The target, a fungal protein containing an alginate lyase 2 domain, has this sequence: MHIVAQLQLLATIGLATALNPNCAPGGNIDLSKFTLQLPSGSAGHPDQISSAQLKGCNGYQGQYFSTDKTDGSVVFKVPTFGTCVTTPNSKHCRSELRESSPSSWSPNSATNRLFGDLKVVKASSSSICVGQIHIDESVSVKPVAELYYHADGSLTFGVEQTRSGGNQKVFNVGKVTPGARFTYEIRYEKNVLSVSLNGKAATTYSTFQLNAPPSYFKAGNYDQGSDATEVHFYGVTITH

The starting design, a minibinder of 71 residues, has this one: QYRFADDDAKLSPEQNVVAFEEFLEFLKAEAANGVSAEELGKILQDYAKYLKEHQDFDLADLIELYAKKQQ

Structure prediction before any mutation:
Amino acid sequence: MHIVAQLQLLATIGLATALNPNCAPGGNIDLSKFTLQLPSGSAGHPDQISSAQLKGCNGYQGQYFSTDKTDGSVVFKVPTFGTCVTTPNSKHCRSELRESSPSSWSPNSATNRLFGDLKVVKASSSSICVGQIHIDESVSVKPVAELYYHADGSLTFGVEQTRSGGNQKVFNVGKVTPGARFTYEIRYEKNVLSVSLNGKAATTYSTFQLNAPPSYFKAGNYDQGSDATEVHFYGVTITH
Amino acid sequence: QYRFADDDAKLSPEQNVVAFEEFLEFLKAEAANGVSAEELGKILQDYAKYLKEHQDFDLADLIELYAKKQQ
Repeated sequence: MHIVAQLQLLATIGLATALNPNCAPGGNIDLSKFTLQLPSGSAGHPDQISSAQLKGCNGYQGQYFSTDKTDGSVVFKVPTFGTCVTTPNSKHCRSELRESSPSSWSPNSATNRLFGDLKVVKASSSSICVGQIHIDESVSVKPVAELYYHADGSLTFGVEQTRSGGNQKVFNVGKVTPGARFTYEIRYEKNVLSVSLNGKAATTYSTFQLNAPPSYFKAGNYDQGSDATEVHFYGVTITH
Repeated sequence: QYRFADDDAKLSPEQNVVAFEEFLEFLKAEAANGVSAEELGKILQDYAKYLKEHQDFDLADLIELYAKKQQ
């Protein structure tokens, strides 16, 4: 009985942690529920990569989204703003996964969680949004909340207070060693918004008049500055 | 601490009025929580900057549309 239980535990851990540097990112992270937004493309028309193109060991990779040859992590690169392709009027560059299936979910549901395991290799002079919740665009163009990584290793969480007014309150979440690997979990479940760093107790945040809008997750590198940035994810997991 | 998120989409004038109504409710709540007149003024200045830069819309014109809706 003890030997069988030990073998089951080892097999579970082994399957959860294996990264293959020779696979595209879709071979190391389940990307079947995501699309990818890129800083490349034609003027005013940034590239988007479908979930069908992303998934699997032979899935999409390129200049701004690739597997690290050493550790198998997913590399999200953003160029300087002058090189960046954005939608019209956008001031910021991204290489960022967008949850596409489901296209949106209710914050009143029992479970809505985004887990990230990452390091920032090249920090922004401003900050990098490394994870966020966005409102379904049929309701509003605004996010719900954005988790920002700063060059000094501090993490702040900008929480929208209304669906369309764009006004955020910004909260200090914690601090990690600059460039060190860390984890986060963003939750918006039972109409409670929270963040946890490194598996510590989650902190909840007031959403004022957001009123549980239909929402979806994003994760990656959304640079709030104009310089080139680089973020490596070892894992990205959405749980519903 | 306060900020306005960068948006990729523009709102119609009518949608901006709805957004402004929501923003006014937020300001009223912050005032009731003891936020200073100086800080409230700065939040409003940042909103005006956001409207100009991201919505191509002047706060003065938005206020006029809002006032008309109240008639």

The site combines target strands, bearing R94, Y148 and Q168 to V170, with loops around K91, K142, S164 and F208. The binder's N-terminal loop pairs its backbone with the target's Q168 and V170, while two helices meet the surrounding loops. Every structure and effect described here is computed, and none is measured. Each design mutates the binder and is compared with the working design, the best so far.

We begin with E22S in the binder's first helix, where the glutamate rests against the target's T162 and hydrogen bonds to both the side chain and backbone of S164. For this variant, we'd expect binding to be much weaker than the starting design's. No reliable complex is predicted. Serine can form hydrogen bonds too, but probably lacks the reach and charge to hold this loop.

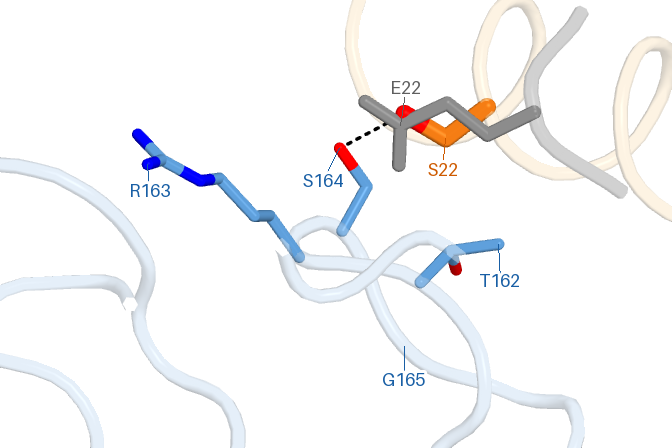
E22S beside the target's T162, S164 and G165, with the old side chain gray, the new one orange and target residues blue. Throughout, dashed lines are the polar contacts of just the one model drawn; a bond that most other predictions lack is treated as absent in the text.

R3L changes an arginine in the binder's N-terminal loop that hydrogen bonds to the target's Y148 and Q224 and lies across Y148, Q168 and V170. Following R3L, the modelled complex is far less stable, and the binder's placement is uncertain. Leucine is shorter, branched and nonpolar, so it plausibly gives up both fit and hydrogen bonding.

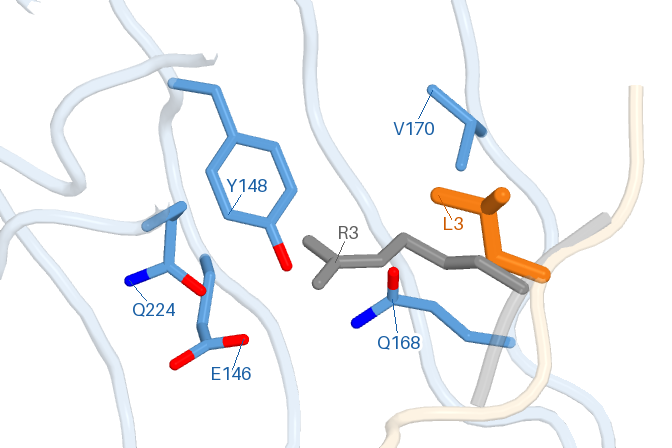
R3L with the target's E146, Y148, Q168, V170 and Q224.

Next door, Y2V replaces a tyrosine that leans on the target's K169. Y2V appears, in prediction, to impair binding severely, leaving no trustworthy arrangement. An aromatic ring can cover the long hydrocarbon stem of a lysine, and valine may be too small to do so.

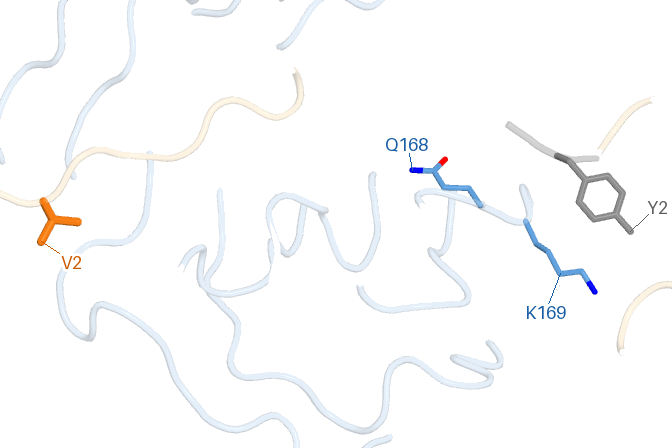
Y2V, overlaid on the earlier design's pose, near the target's Q168 and K169.

E22K puts lysine in place of the glutamate bonded to the target's S164. We'd expect this variant to bind far more weakly than the working design. The model cannot place it with confidence. Lysine has the length that serine lacks but donates hydrogen bonds, which suggests that this loop needs an acceptor as well as reach.

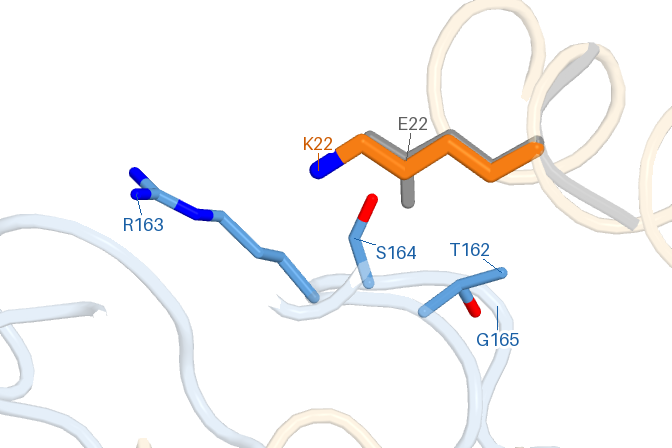
E22K, overlaid on the earlier design's pose, by the target's T162, S164 and G165.

A29L enlarges a first-helix alanine that sits against the target's F208. Following this mutation, the predicted complex is much less stable and has no well-defined geometry. Leucine often suits an aromatic neighbor, but here the helix may lie too close to admit more than a methyl group.

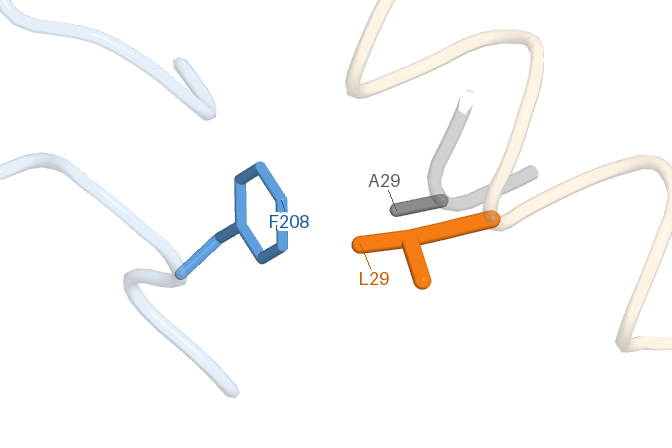
A29L next to the target's F208.

D8E lengthens the loop aspartate that forms a salt bridge with the target's R94. It appears to have essentially no effect on predicted binding. The glutamate keeps the bridge, touches the target's H134 and E137, and makes a backbone hydrogen bond with V141. Elsewhere, the binder's D6 meets the target's S90, and its K10 and H54 form backbone hydrogen bonds to N89. Repulsion from the nearby E137 may cancel these gains. The working design keeps D8.

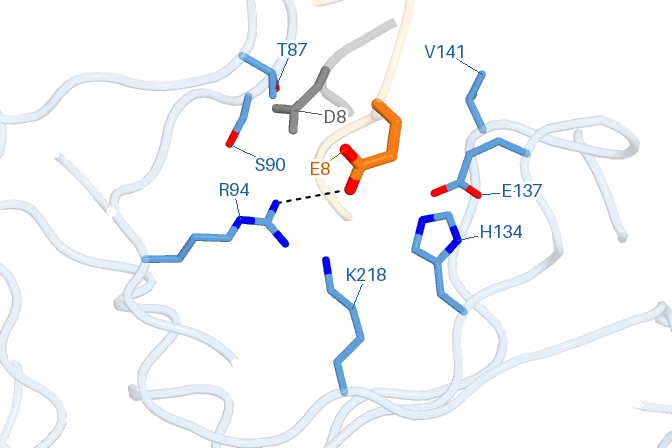
D8E among the target's R94, H134, E137 and V141.

E25W replaces a first-helix glutamate that only grazes the target's F208 and Q209. For the E25W variant, we'd expect much weaker binding than the working design's. No dependable complex emerges. So faint an original contact explains little, though the bulky indole may crowd the target loop.

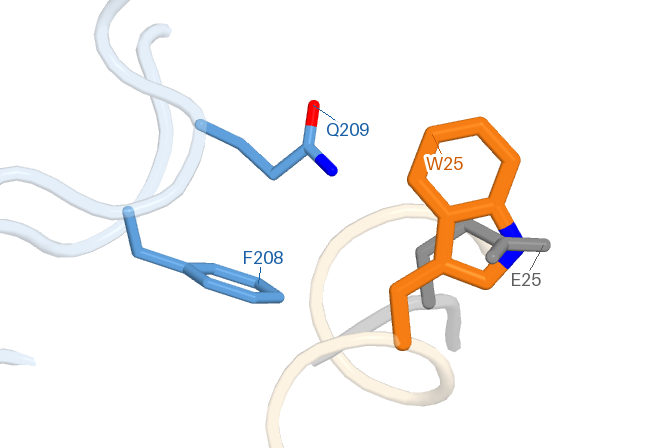
E25W facing the target's F208 and Q209.

D8Y exchanges the acidic partner of the target's R94 for an aromatic residue. Following D8Y, the computed complex is far less stable, with its orientation unresolved. Since aspartate and glutamate both serve here, the lost negative charge is a likely cause, perhaps compounded by the size of the ring.

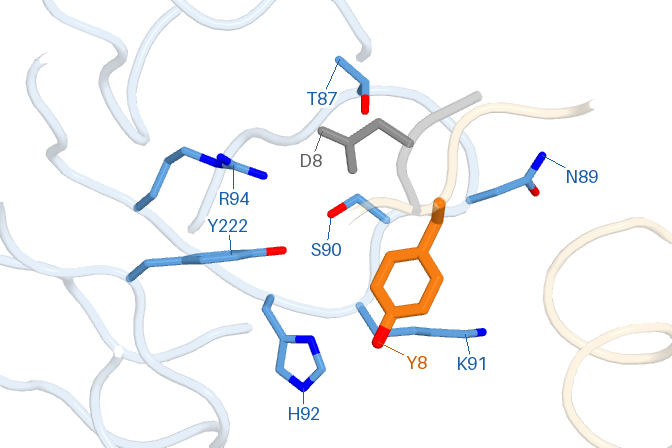
D8Y, overlaid on the earlier design's pose, with the target's S90, H92, R94 and Y222.

In the binder's second helix, Y50D replaces a tyrosine that hydrogen bonds to the target's K142. The mutation appears to impair predicted binding greatly, and no convincing bound structure results. Aspartate could in principle pair with lysine, but it may fall short of it while removing a ring that supports the binder's own fold.

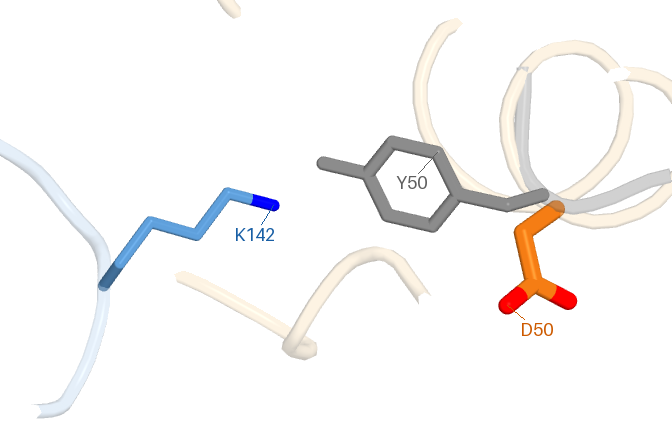
Y50D, overlaid on the earlier design's pose, near the target's K142.

V18A trims a first-helix valine that just brushes the target's S164. We'd expect binding to be much weaker than the working design's, and the prediction settles on no clear placement. The interface contacts do not account for so large a loss.

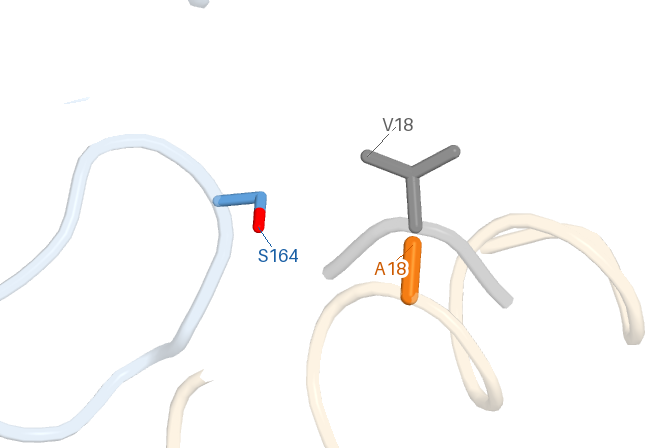
V18A beside the target's S164.

R3M substitutes methionine for the arginine bonded to the target's Y148 and Q224. Following R3M, the modelled complex is less stable, though the drop is smaller than with leucine. Methionine still lies across the target's Y148, Q168 and V170 and keeps the backbone pairing with Q168, but the side-chain hydrogen bonds are gone. This suggests that a slender, flexible chain provides the fit, and that arginine's polar tip adds to it.

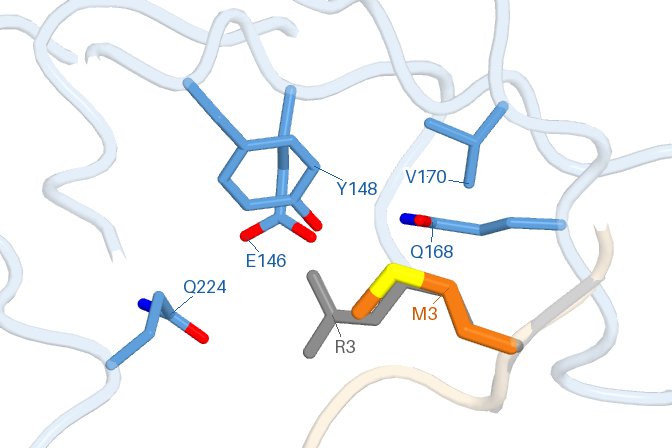
R3M with the target's E146, Y148, Q168, V170 and Q224.

F23N changes a first-helix phenylalanine that rests on the target's N167. F23N appears to improve predicted binding. The asparagine nestles against the target's G165 and hydrogen bonds to its backbone. The binder's E22 also gains a hydrogen bond to the target's T162, while its A5 loses touch with P143. A glycine-rich loop leaves its backbone exposed, which probably favors a small amide over a hydrophobic ring. F23N is carried forward into the working design.

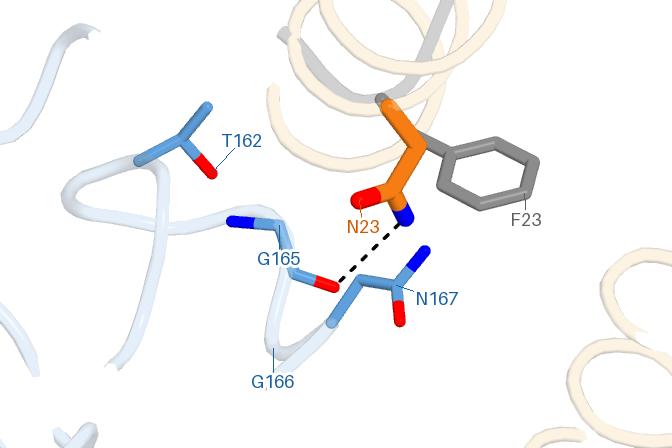
F23N by the target's T162, G165, G166 and N167.

I43K alters a second-helix isoleucine that makes only glancing contact with the target's N167. For this variant, we'd expect far weaker binding than the working design's. Its position on the target cannot be reliably modelled. The contact offers little explanation, but a charge here might disturb the packing between the binder's helices.

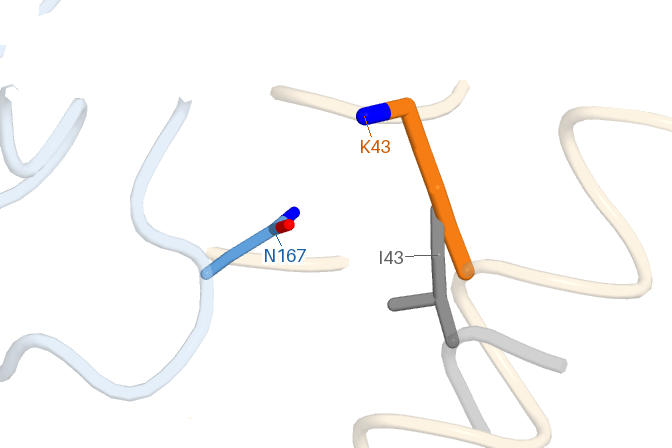
I43K near the target's N167.

R3W replaces the arginine that, in the current working design, forms a salt bridge with the target's E146 as well as hydrogen bonds to Y148 and Q224. Following R3W, the predicted complex is much less stable, and no credible docking is found. Tryptophan lacks the charge and, like leucine, probably fits poorly where the unbranched chains of arginine and methionine can lie.

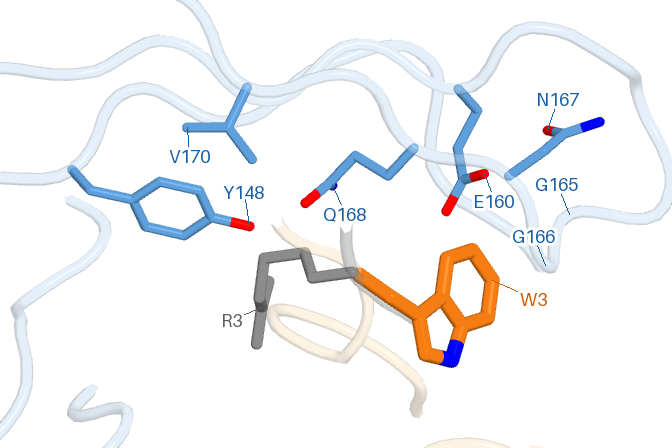
R3W among the target's Y148, N167, Q168 and V170.

F26Y adds a hydroxyl to the first-helix phenylalanine that sits among the target's Q161, N167, K169 and F208. The mutation appears to impair binding sharply in the prediction, which yields no secure arrangement. The ring is closely surrounded, so the hydroxyl may clash or be buried without a partner.

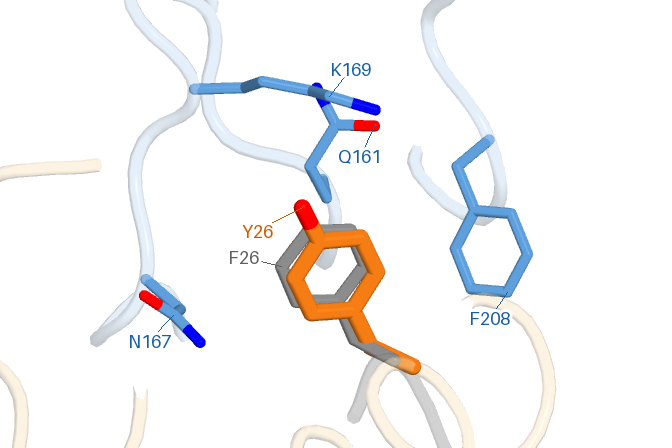
F26Y with the target's Q161, N167, K169 and F208.

N23L swaps the asparagine bonded to the backbone of the target's G165 for a residue of similar size. We'd expect the N23L variant to bind much more weakly than the working design. Leucine touches the target's N167, as phenylalanine did, and the G165 bond disappears. The binder's E22 gains a hydrogen bond to the target's S164, but its R3 stops resting on Y148 and its D6 loses hydrogen bonds to S90 and the K91 backbone. Asparagine's advantage therefore seems to come from its amide more than its size.

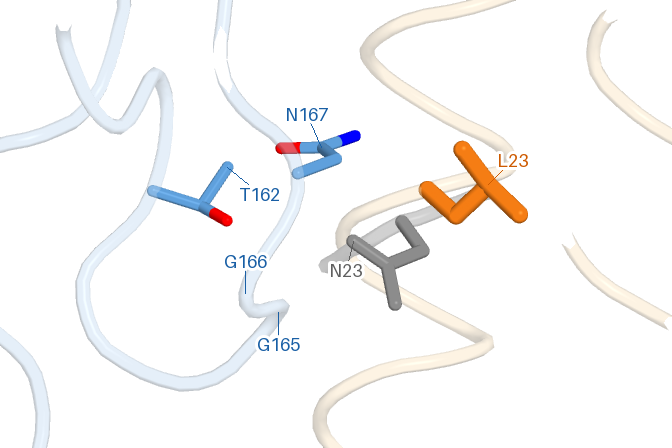
N23L by the target's T162, G165, G166 and N167.

H54Y changes a second-helix histidine that lies against the target's K91. Following H54Y, the modelled complex is more stable. Tyrosine keeps that contact, and the differences show up elsewhere. The binder's D6 trades its hydrogen bonds with the target's H92 for contact with Y222, its D7 gains a backbone hydrogen bond to N89, its E22 bonds to S164, and its L11 leaves V141. The larger ring may cover the lysine's stem better and help seat the binder's loop. H54Y joins F23N in the working design.

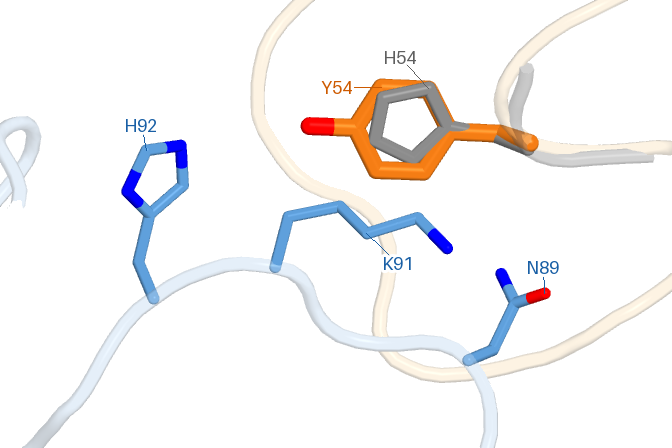
H54Y alongside the target's N89, K91 and H92.

E22I replaces the glutamate that now hydrogen bonds to the target's T162 and S164 and to the backbone of S164 and G165. E22I appears to impair predicted binding heavily, leaving the complex ill-defined. Isoleucine can make none of those bonds. Taken with serine and lysine, it points to a need for a long hydrogen-bond acceptor here.

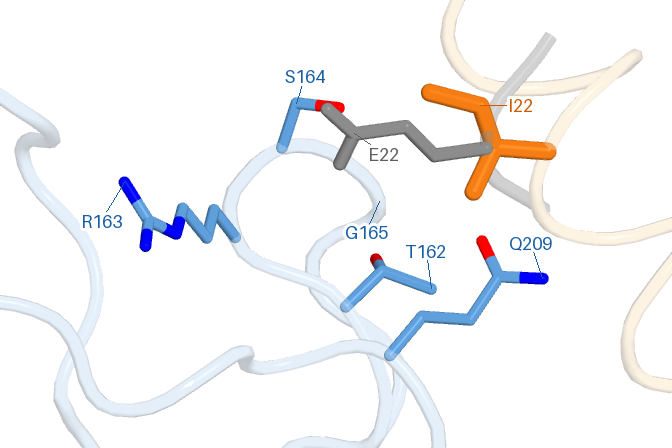
E22I beside the target's T162, S164 and G165.

The best design overall is F23N+H54Y, which has a confidently modelled interface and is predicted to bind far better than the start. Its sequence is: QYRFADDDAKLSPEQNVVAFEENLEFLKAEAANGVSAEELGKILQDYAKYLKEYQDFDLADLIELYAKKQQ

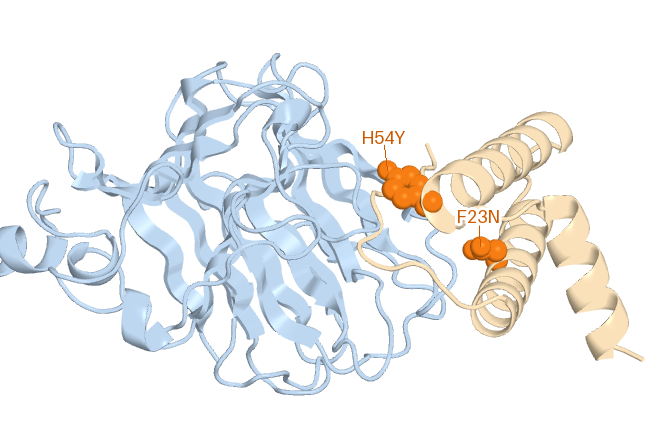
The whole final complex, with the target pale blue, the binder pale orange and the side chains changed by F23N+H54Y as orange spheres.

For this target, the predictions favor an N-terminal loop paired with the target's Q168 and V170. That loop does best with tyrosine at position 2 against the target's K169, arginine at 3 reaching Y148, and either acidic residue at 8 for R94. On the first helix, they favor glutamate at 22 and asparagine at 23 to hydrogen bond with the target's T162 to G165 loop, then phenylalanine at 26 and a small alanine at 29 against F208. On the second, they favor tyrosines at 50 and 54, facing the target's K142 and K91.

The predictions argue against nonpolar replacements at binder positions 3, 22 and 23, losing the charge at 8, shrinking 2 or 50, and adding bulk at 25, 26 or 29. They also favor keeping the binder's V18 and I43, a reminder that a residue can matter while hardly contacting the target.